The target was a bacterial protein of the YhcH/YjgK/YiaL family, with this sequence: MLLSHIALLDREADHIPAALLRGLRFLAETDIESLPAGRFDIDGDRLFALVQDYDTEPKDKKRAESHARYIDIQYVARGLEVIGYAPLHHGGAVEEDRLAERDVQFFASVADETDLLLGPGSYAVFHPTDIHRPGCCDDRSRKVRKVVVKVLA

The starting design was a helical minibinder of 63 residues: MRKVTEDEIYDLLELIGQESPEKVEKFKKLSEDKQQEIYSAVKSDDIKDRFNFPELLRDALAQ

The predicted pose of the binder on its target:
């Protein structure tokens, strides 16, 4: 897991794997506010972006998840979002397994979660060994524009 | 026009942060014309339809 800000990308670029750097470059160089919600291919299924518009919700209404085939770059373009984080070995029972058809599994419980706070320009990288609980609010529901870049692992 | 698949419904709901089995079932209860209207909006060549897609889907599910 990595938590950083897009404004630091040029200073951090030499320490970022090339496949992730392509996705971060897309985020840095695209006027995200000019895009509708939807899928945008950067390199077909190997690298694509999902532009999402939603309201954050209390953490107890959101599910913790992990992916097996893709690395997530979760970038907040507008608003404020809390994303829960834990390493994979803190995950309890898997309550819903959709890895084969949708590359996602959901956990019934997660031990010792850390809350990550993401404002405009913040991003977090979640590898297959990182559990994340997206879409959580801080003190109240907020409208967010999120971009999830999927990087084929 | 073929029926919107369950996988496509999950994709649509993910874009508005409402991906759940409950919301999938609610979408399936919409008329086929409404389902096609929503699916077509997100893929439309007309950018105004694409910008309106989130509200169109949220309004349909708010019934």
């Amino acid at each position: 897991m990595l938590l950083s800000h897009i404004a630091l990308l040029d200073r951090e670029a030499d320490h970022i794997p090339a496949a992730l750097l392509r996705g971060l470059r897309f985020l840095a160089e695209t006027d995200i506010e000019s895009l509708p919600a939807g899928r945008f291919d950067i390199d077909g299924d190997r690298l694509f972006a999902l532009v999402q518009d939603y309201d954050t919700e209390p953490k107890d209404k959101k599910r913790a998840e992990s992916h097996a085939r893709y690395i997530d770059i979760q970038y907040v373009a507008r608003g404020l979002e809390v994303i829960g984080y834990a390493p994979l070995h803190h995950g309890g029972a898997v309550e819903e397994d959709r890895l084969a058809e949708r590359d996602v599994q959901f956990f019934a419980s997660v031990a010792d979660e850390t809350d990550l706070l993401l404002g405009p320009g913040s991003y977090a990288v979640f590898h297959p060994t990182d559990i994340h609980r997206p879409g959580c609010c801080d003190d109240r529901s907020r409208k967010v524009r999120k971009v999830v870049v999927k990087v084929l692992a | 026009m073929r029926k919107v698949t369950e996988d496509e419904i999950y994709d649509l709901l993910e874009l508005i942060g409402q991906e759940s089995p409950e919301k999938v079932e609610k979408f399936k209860k919409l008329s086929e014309d409404k389902q096609q209207e929503i699916y077509s909006a997100v893929k439309s060549d007309d950018i105004k339809d694409r910008f309106n897609f989130p509200e169109l889907l949220r309004d349909a599910l708010a019934q």

The site on the target included a largely nonpolar stretch from S34 to G38, a strand from L50 to Y54, and the charged residues K62, R63, E96, R98, E101 and R102. The binder met it mainly through helices 1 and 4. All structures and outcomes here were computed rather than measured, and may be mistaken. Each variant was built on the best design so far, called the baseline, and compared with it.

The first variant combined P21D and F51Y. Binder P21, in helix 2, grazed target R63 and E96, while F51, in helix 4, rested on target L35 and P36. According to the prediction, this variant bound far worse than the baseline, and it was discarded. Y51 kept the packing and hydrogen-bonded to the backbone of target S34. D21 formed a salt bridge with target R98 but sat near the like-charged E96, and binder E19 lost its salt bridge to target R102. Charge repulsion or the cost of burying a hydroxyl may have outweighed the new bonds.

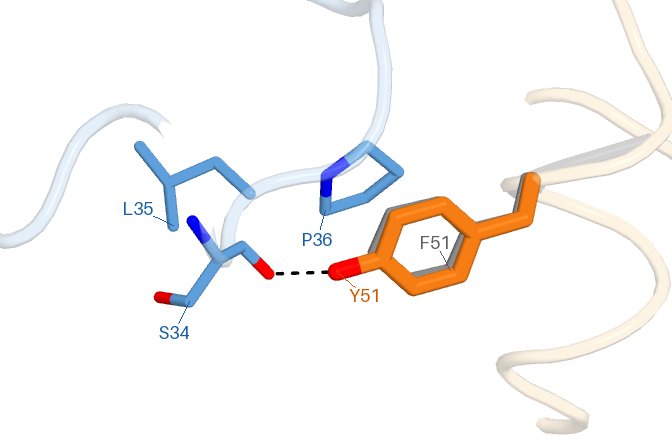
F51Y is shown beside target S34, L35 and P36, with the old side chain gray, the new one orange and target residues blue. Dashes in these pictures mark polar contacts in a single prediction; some don't hold up in repeat predictions, and the text doesn't count them.

Next came D7N in helix 1 and E19D in the following loop, both replacing residues that made salt bridges with target R102. Relative to the baseline, the pair seemed to favor complex formation in the model, and both were carried forward. N7 retained a backbone hydrogen bond to R102, whereas D19 had no lasting contact. With binder D11 and E14 already paired to that arginine, further acids may have crowded it, though neither change was tested alone.

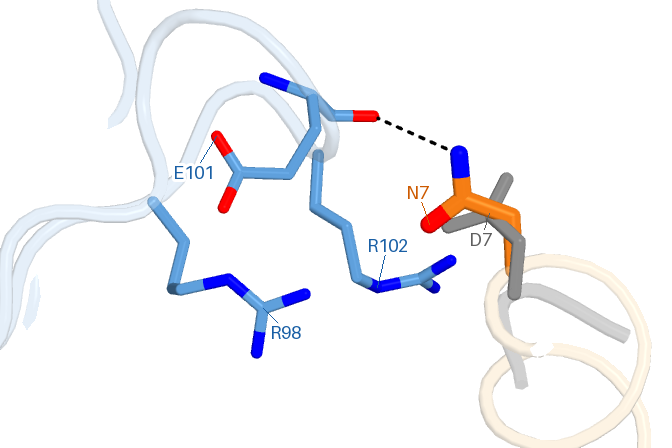
D7N is shown with target R98, E101 and R102.

Y10D, L15Y and F51Y were then tried together. Binder Y10 lay against target R98 and R102 and hydrogen-bonded to R98. L15 touched target G38 and shared a backbone hydrogen bond with target D53, and F51 covered target L35 and P36. After these changes, the binder was predicted to hold on far more loosely, so the baseline stood. No reliable bound arrangement emerged, but removing the ring that lay along the arginines was one plausible cost.

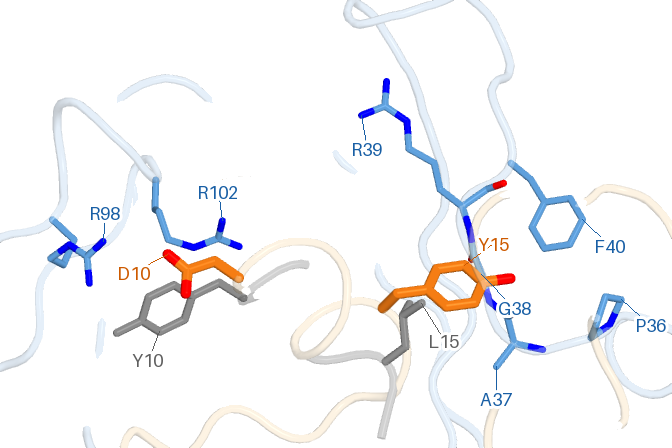
L15Y and Y10D are laid onto the earlier design's pose, near target P36 to F40, R98 and R102.

Another variant paired L15Y with F51K, altering the binder's contacts with target G38 and with target L35 and P36, respectively. Once these were in place, modelled binding was looser, and they were dropped. Y15 preserved the leucine's contacts, and binder R50 gained packing against target F40, but K51 only brushed target S34 and P36. A flexible, charged lysine was probably a poor substitute for a ring on this nonpolar surface.

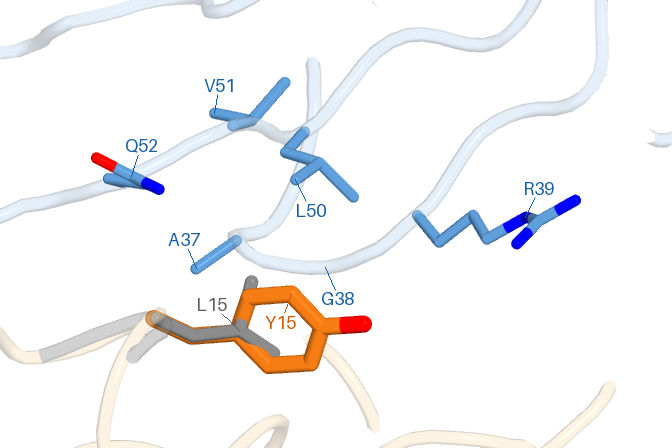
L15Y is shown among target A37 to R39 and L50 to Q52.

L15Y appeared again with N7K, changing the leucine over target G38 and the asparagine whose backbone bonded to target R102. With both changes, the complex was expected to be far less stable, and neither was kept. The binder could not be placed with confidence, although a lysine near R102 might have been repelled by its positive charge.

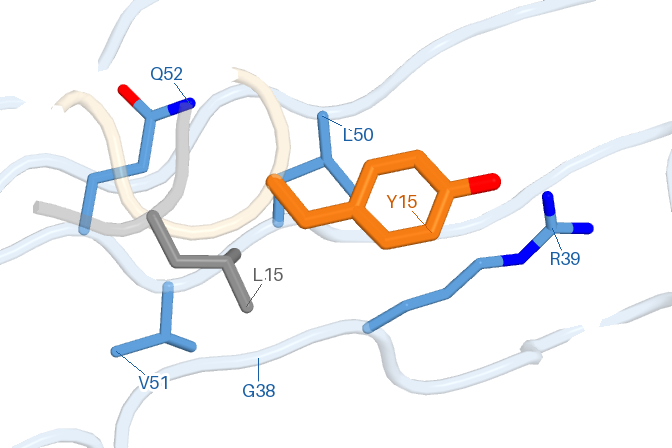
L15Y is shown with target G38, R39 and L50 to Q52.

I16Y, P54Y and R58K followed. Binder I16 lightly touched target D53 and Y54, P54 skimmed target A37, and R58 hydrogen-bonded to the backbone of target D53. The prediction had this variant binding far worse, which left the baseline in place. Its contacts were uncertain. The tyrosines may have been too bulky, or lysine may have failed to reproduce arginine's hydrogen bond.

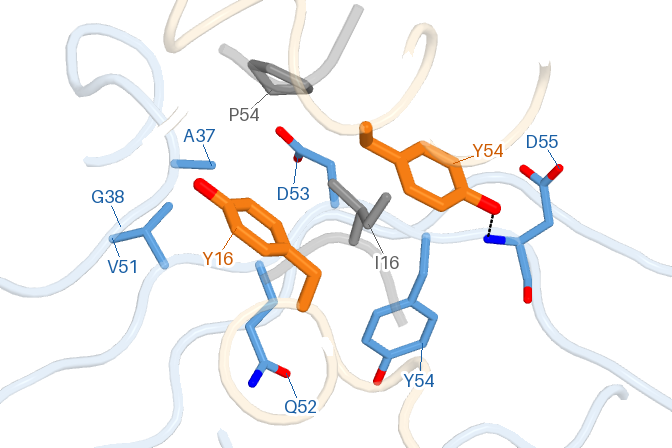
I16Y and P54Y are shown near target A37, G38 and V51 to D55.

The next variant carried N7R, E14P and F51Y. Binder N7 and E14 engaged target R102, through a backbone hydrogen bond and a salt bridge respectively, while F51 sat on target L35 and P36. Compared with the baseline, the set was computed to strongly disfavor complex formation and was rejected. No dependable structure was available to explain why. Still, proline tends to break helices and cannot form a salt bridge, and R7 would bring positive charge toward the target's arginine.

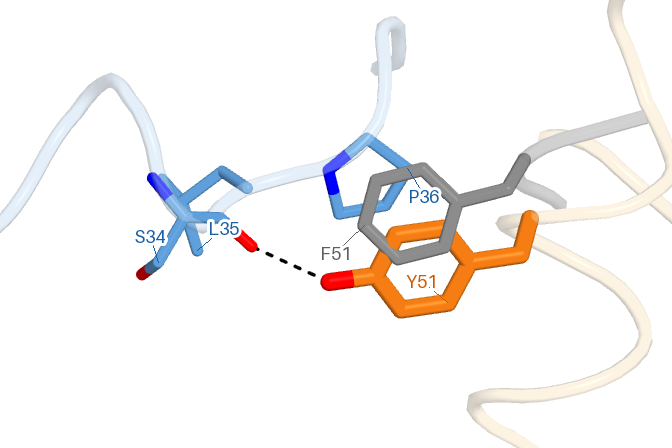
F51Y is shown against target S34, L35 and P36.

V42L was a single change in helix 3, where the valine just reached target A37. With it, the binder was predicted to grip the target more tightly, and this became the baseline. L42 made light contact with both A37 and G38 of the target. The longer side chain probably filled a little empty space beside these small residues without adding a polar group.

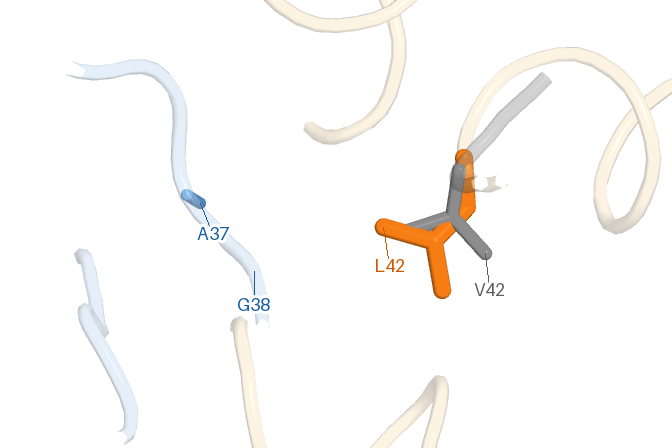
V42L is shown next to target A37 and G38.

D11N and L42A then altered the binder's aspartate that paired with target R102 and the new leucine beside target A37 and G38. Once both were made, computed binding was far looser, so D11 and L42 stayed. N11 offered R102 a hydrogen bond in place of the salt bridge, A42 had no persistent contact, and binder Y10 stopped packing against target R98. Weaker charge pairing and lost packing could each have contributed.

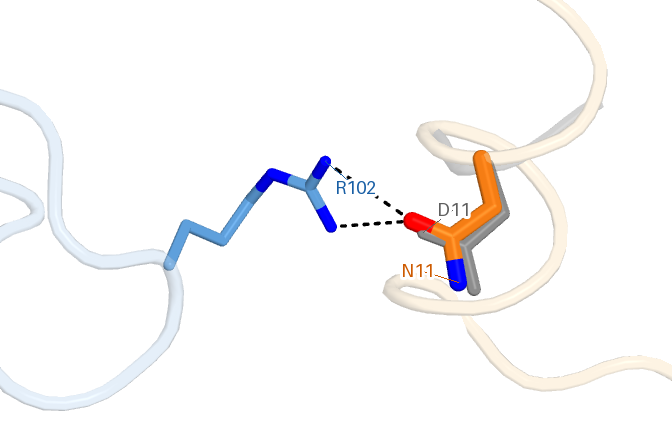
D11N is shown with target R102.

L42Y was tried with K48Q. The leucine lightly met target A37 and G38, while K48, in helix 4, had no regular partner on the target. With this pair, the complex was expected to be about as stable as before, and the baseline was retained. Y42 grazed target G38 and R39, Q48 remained uninvolved, and binder F53 settled against target A37. The larger ring apparently rearranged the local packing without improving it.

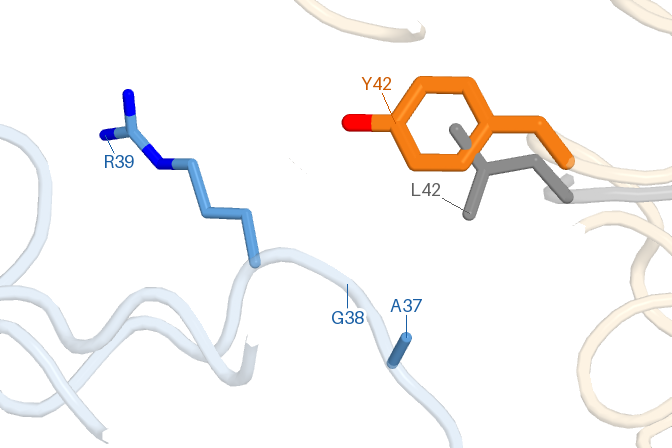
L42Y is shown beside target A37, G38 and R39.

N7E and R50L came next. In this baseline, binder N7 hydrogen-bonded to target R102 through both backbone and side chain, and binder R50 leaned on target P36. According to the prediction, the variant bound far worse, and it was set aside. Its position on the target was unresolved. Glutamate may have restored acidic crowding around R102, but losing the long arginine side chain beside P36 could also have mattered.

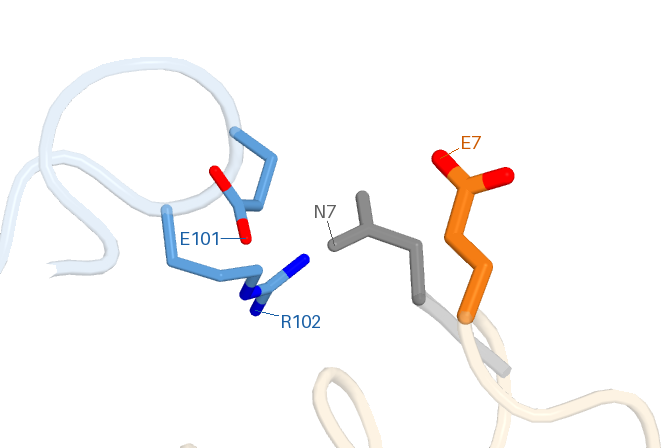
N7E is shown near target E101 and R102.

Y10F removed only the hydroxyl from the tyrosine that hydrogen-bonded to target R98 and lay along R98 and R102. Relative to the baseline, it seemed to leave modelled complex formation essentially unaffected, and Y10 was kept. F10 lost the hydrogen bond but still contacted both arginines. This suggested that the ring mattered more than the hydroxyl, as aromatic faces pack well against arginine's flat charged group.

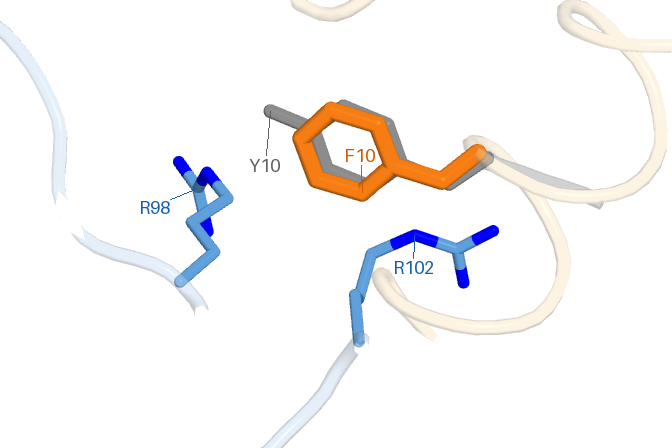
Y10F is shown with target R98 and R102.

E14A, I16F and F51W were introduced together. Binder E14 made a salt bridge with target R102, I16 brushed target D53 and Y54, and F51 lay over target L35 and P36. Afterward, the binder's predicted hold was far looser, and none was retained. No trustworthy placement was found, so the lost charge pair and the larger side chains all remained possible causes.

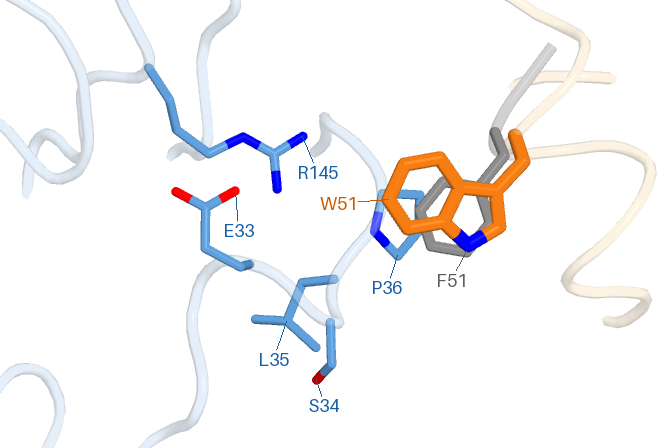
F51W is shown among target E33 to P36 and R145.

Another variant combined L12M in helix 1, S20T in the adjoining loop and D33E in helix 3. None of the original residues touched the target consistently. Once these changes were made, the binder bound more tightly in the model, and all three entered the baseline. T20 just reached target R63, while binder M12 and E33 stayed out of steady contact. So light a touch did not readily explain the gain.

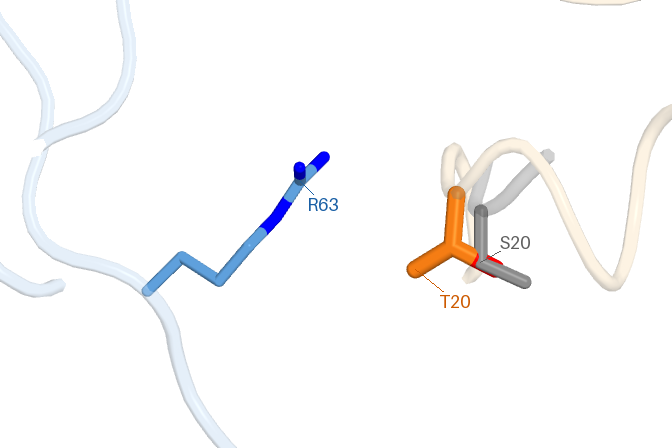
S20T is shown beside target R63.

D11Y replaced an aspartate that formed a salt bridge with target R102. With the tyrosine, the complex was expected to be less stable, so D11 remained. Y11 lay against target R39 and hydrogen-bonded to its backbone. However, the salt bridge was gone, binder N7 lost its backbone bond to target R102, and binder Y10 lost its hold on target R98. The new contacts apparently did not repay the disruption around those arginines.

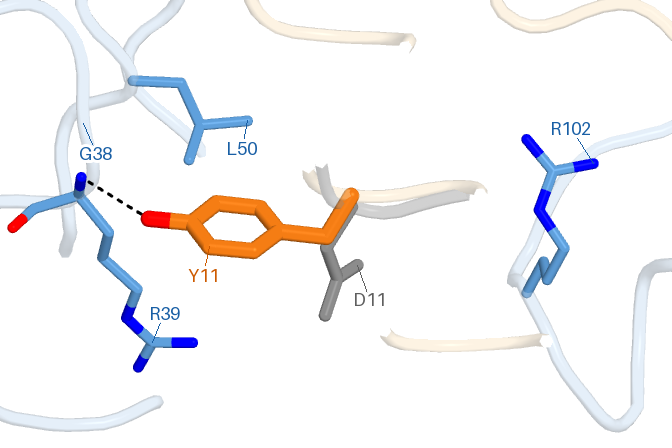
D11Y is shown with target G38, R39, L50 and R102.

N7F and L15M changed the asparagine bonded to target R102 and the leucine that met target G38 and the D53 backbone. By the prediction, this variant bound far worse than the baseline, and it went no further. Its contacts could not be assigned reliably. Phenylalanine could not have supplied asparagine's side-chain hydrogen bond, and methionine may have fitted less snugly than leucine.

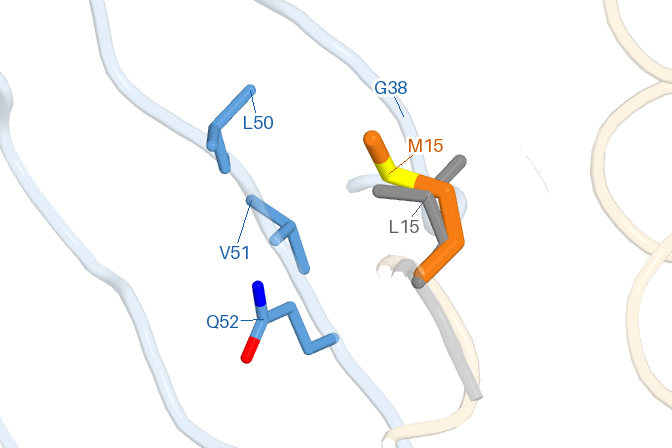
L15M is shown near target G38 and L50 to Q52.

Y10W enlarged the binder's ring that rested on target R98 and R102 and hydrogen-bonded to R98. Against the baseline, it appeared to leave predicted complex formation about the same and was not taken up. W10 packed against both arginines without the hydrogen bond, just as F10 had, again suggesting that an aromatic face was sufficient here.

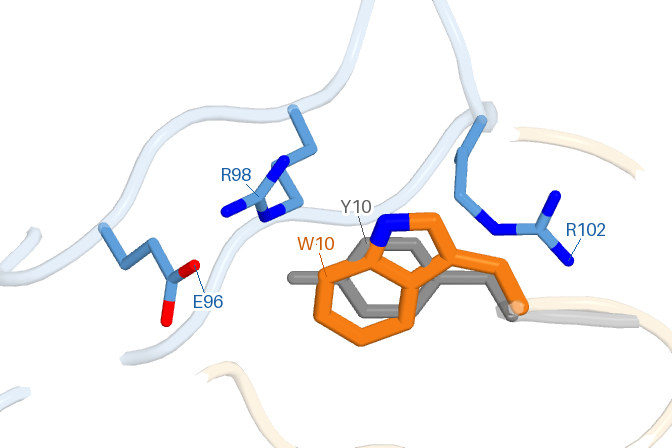
Y10W is shown with target E96, R98 and R102.

The best design overall carried D7N, L12M, E19D, S20T, D33E and V42L. It was predicted to bind far better than the starting design, with a confidently modelled interface. Its sequence was: MRKVTENEIYDMLELIGQDTPEKVEKFKKLSEEKQQEIYSALKSDDIKDRFNFPELLRDALAQ

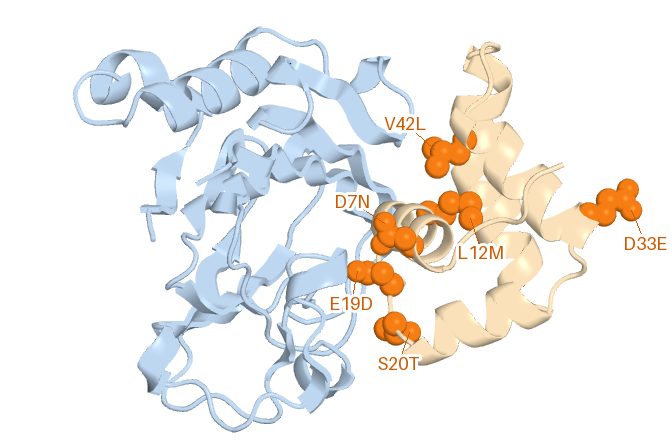
The whole final complex is shown with the target pale blue, the binder pale orange and the side chains that differ from the start as orange spheres.

Taken together, the predictions favored a binder whose helix 1 met target R102 and R98 with acids at positions 11 and 14, a neutral asparagine at 7, and an aromatic ring at 10, where tyrosine, phenylalanine and tryptophan served about equally. Binder L15 covered target G38 and, along with R58, bonded to the backbone of target D53. In helix 4, I47, R50 and F51 gathered around target P36, with F51 also covering L35. Beside target A37 and G38, leucine suited binder position 42 better than valine.

The predictions argued against trading the acid at binder position 11 for tyrosine, even though it made new contacts. They also disfavored variants that neutralized D11, removed E14 or the ring at 10, shrank position 42, put a charged or bulky residue at 7, enlarged I16, or replaced L15, R50, F51 or R58. Those changes were always made alongside others, so each is a caution whose individual cost remained unknown.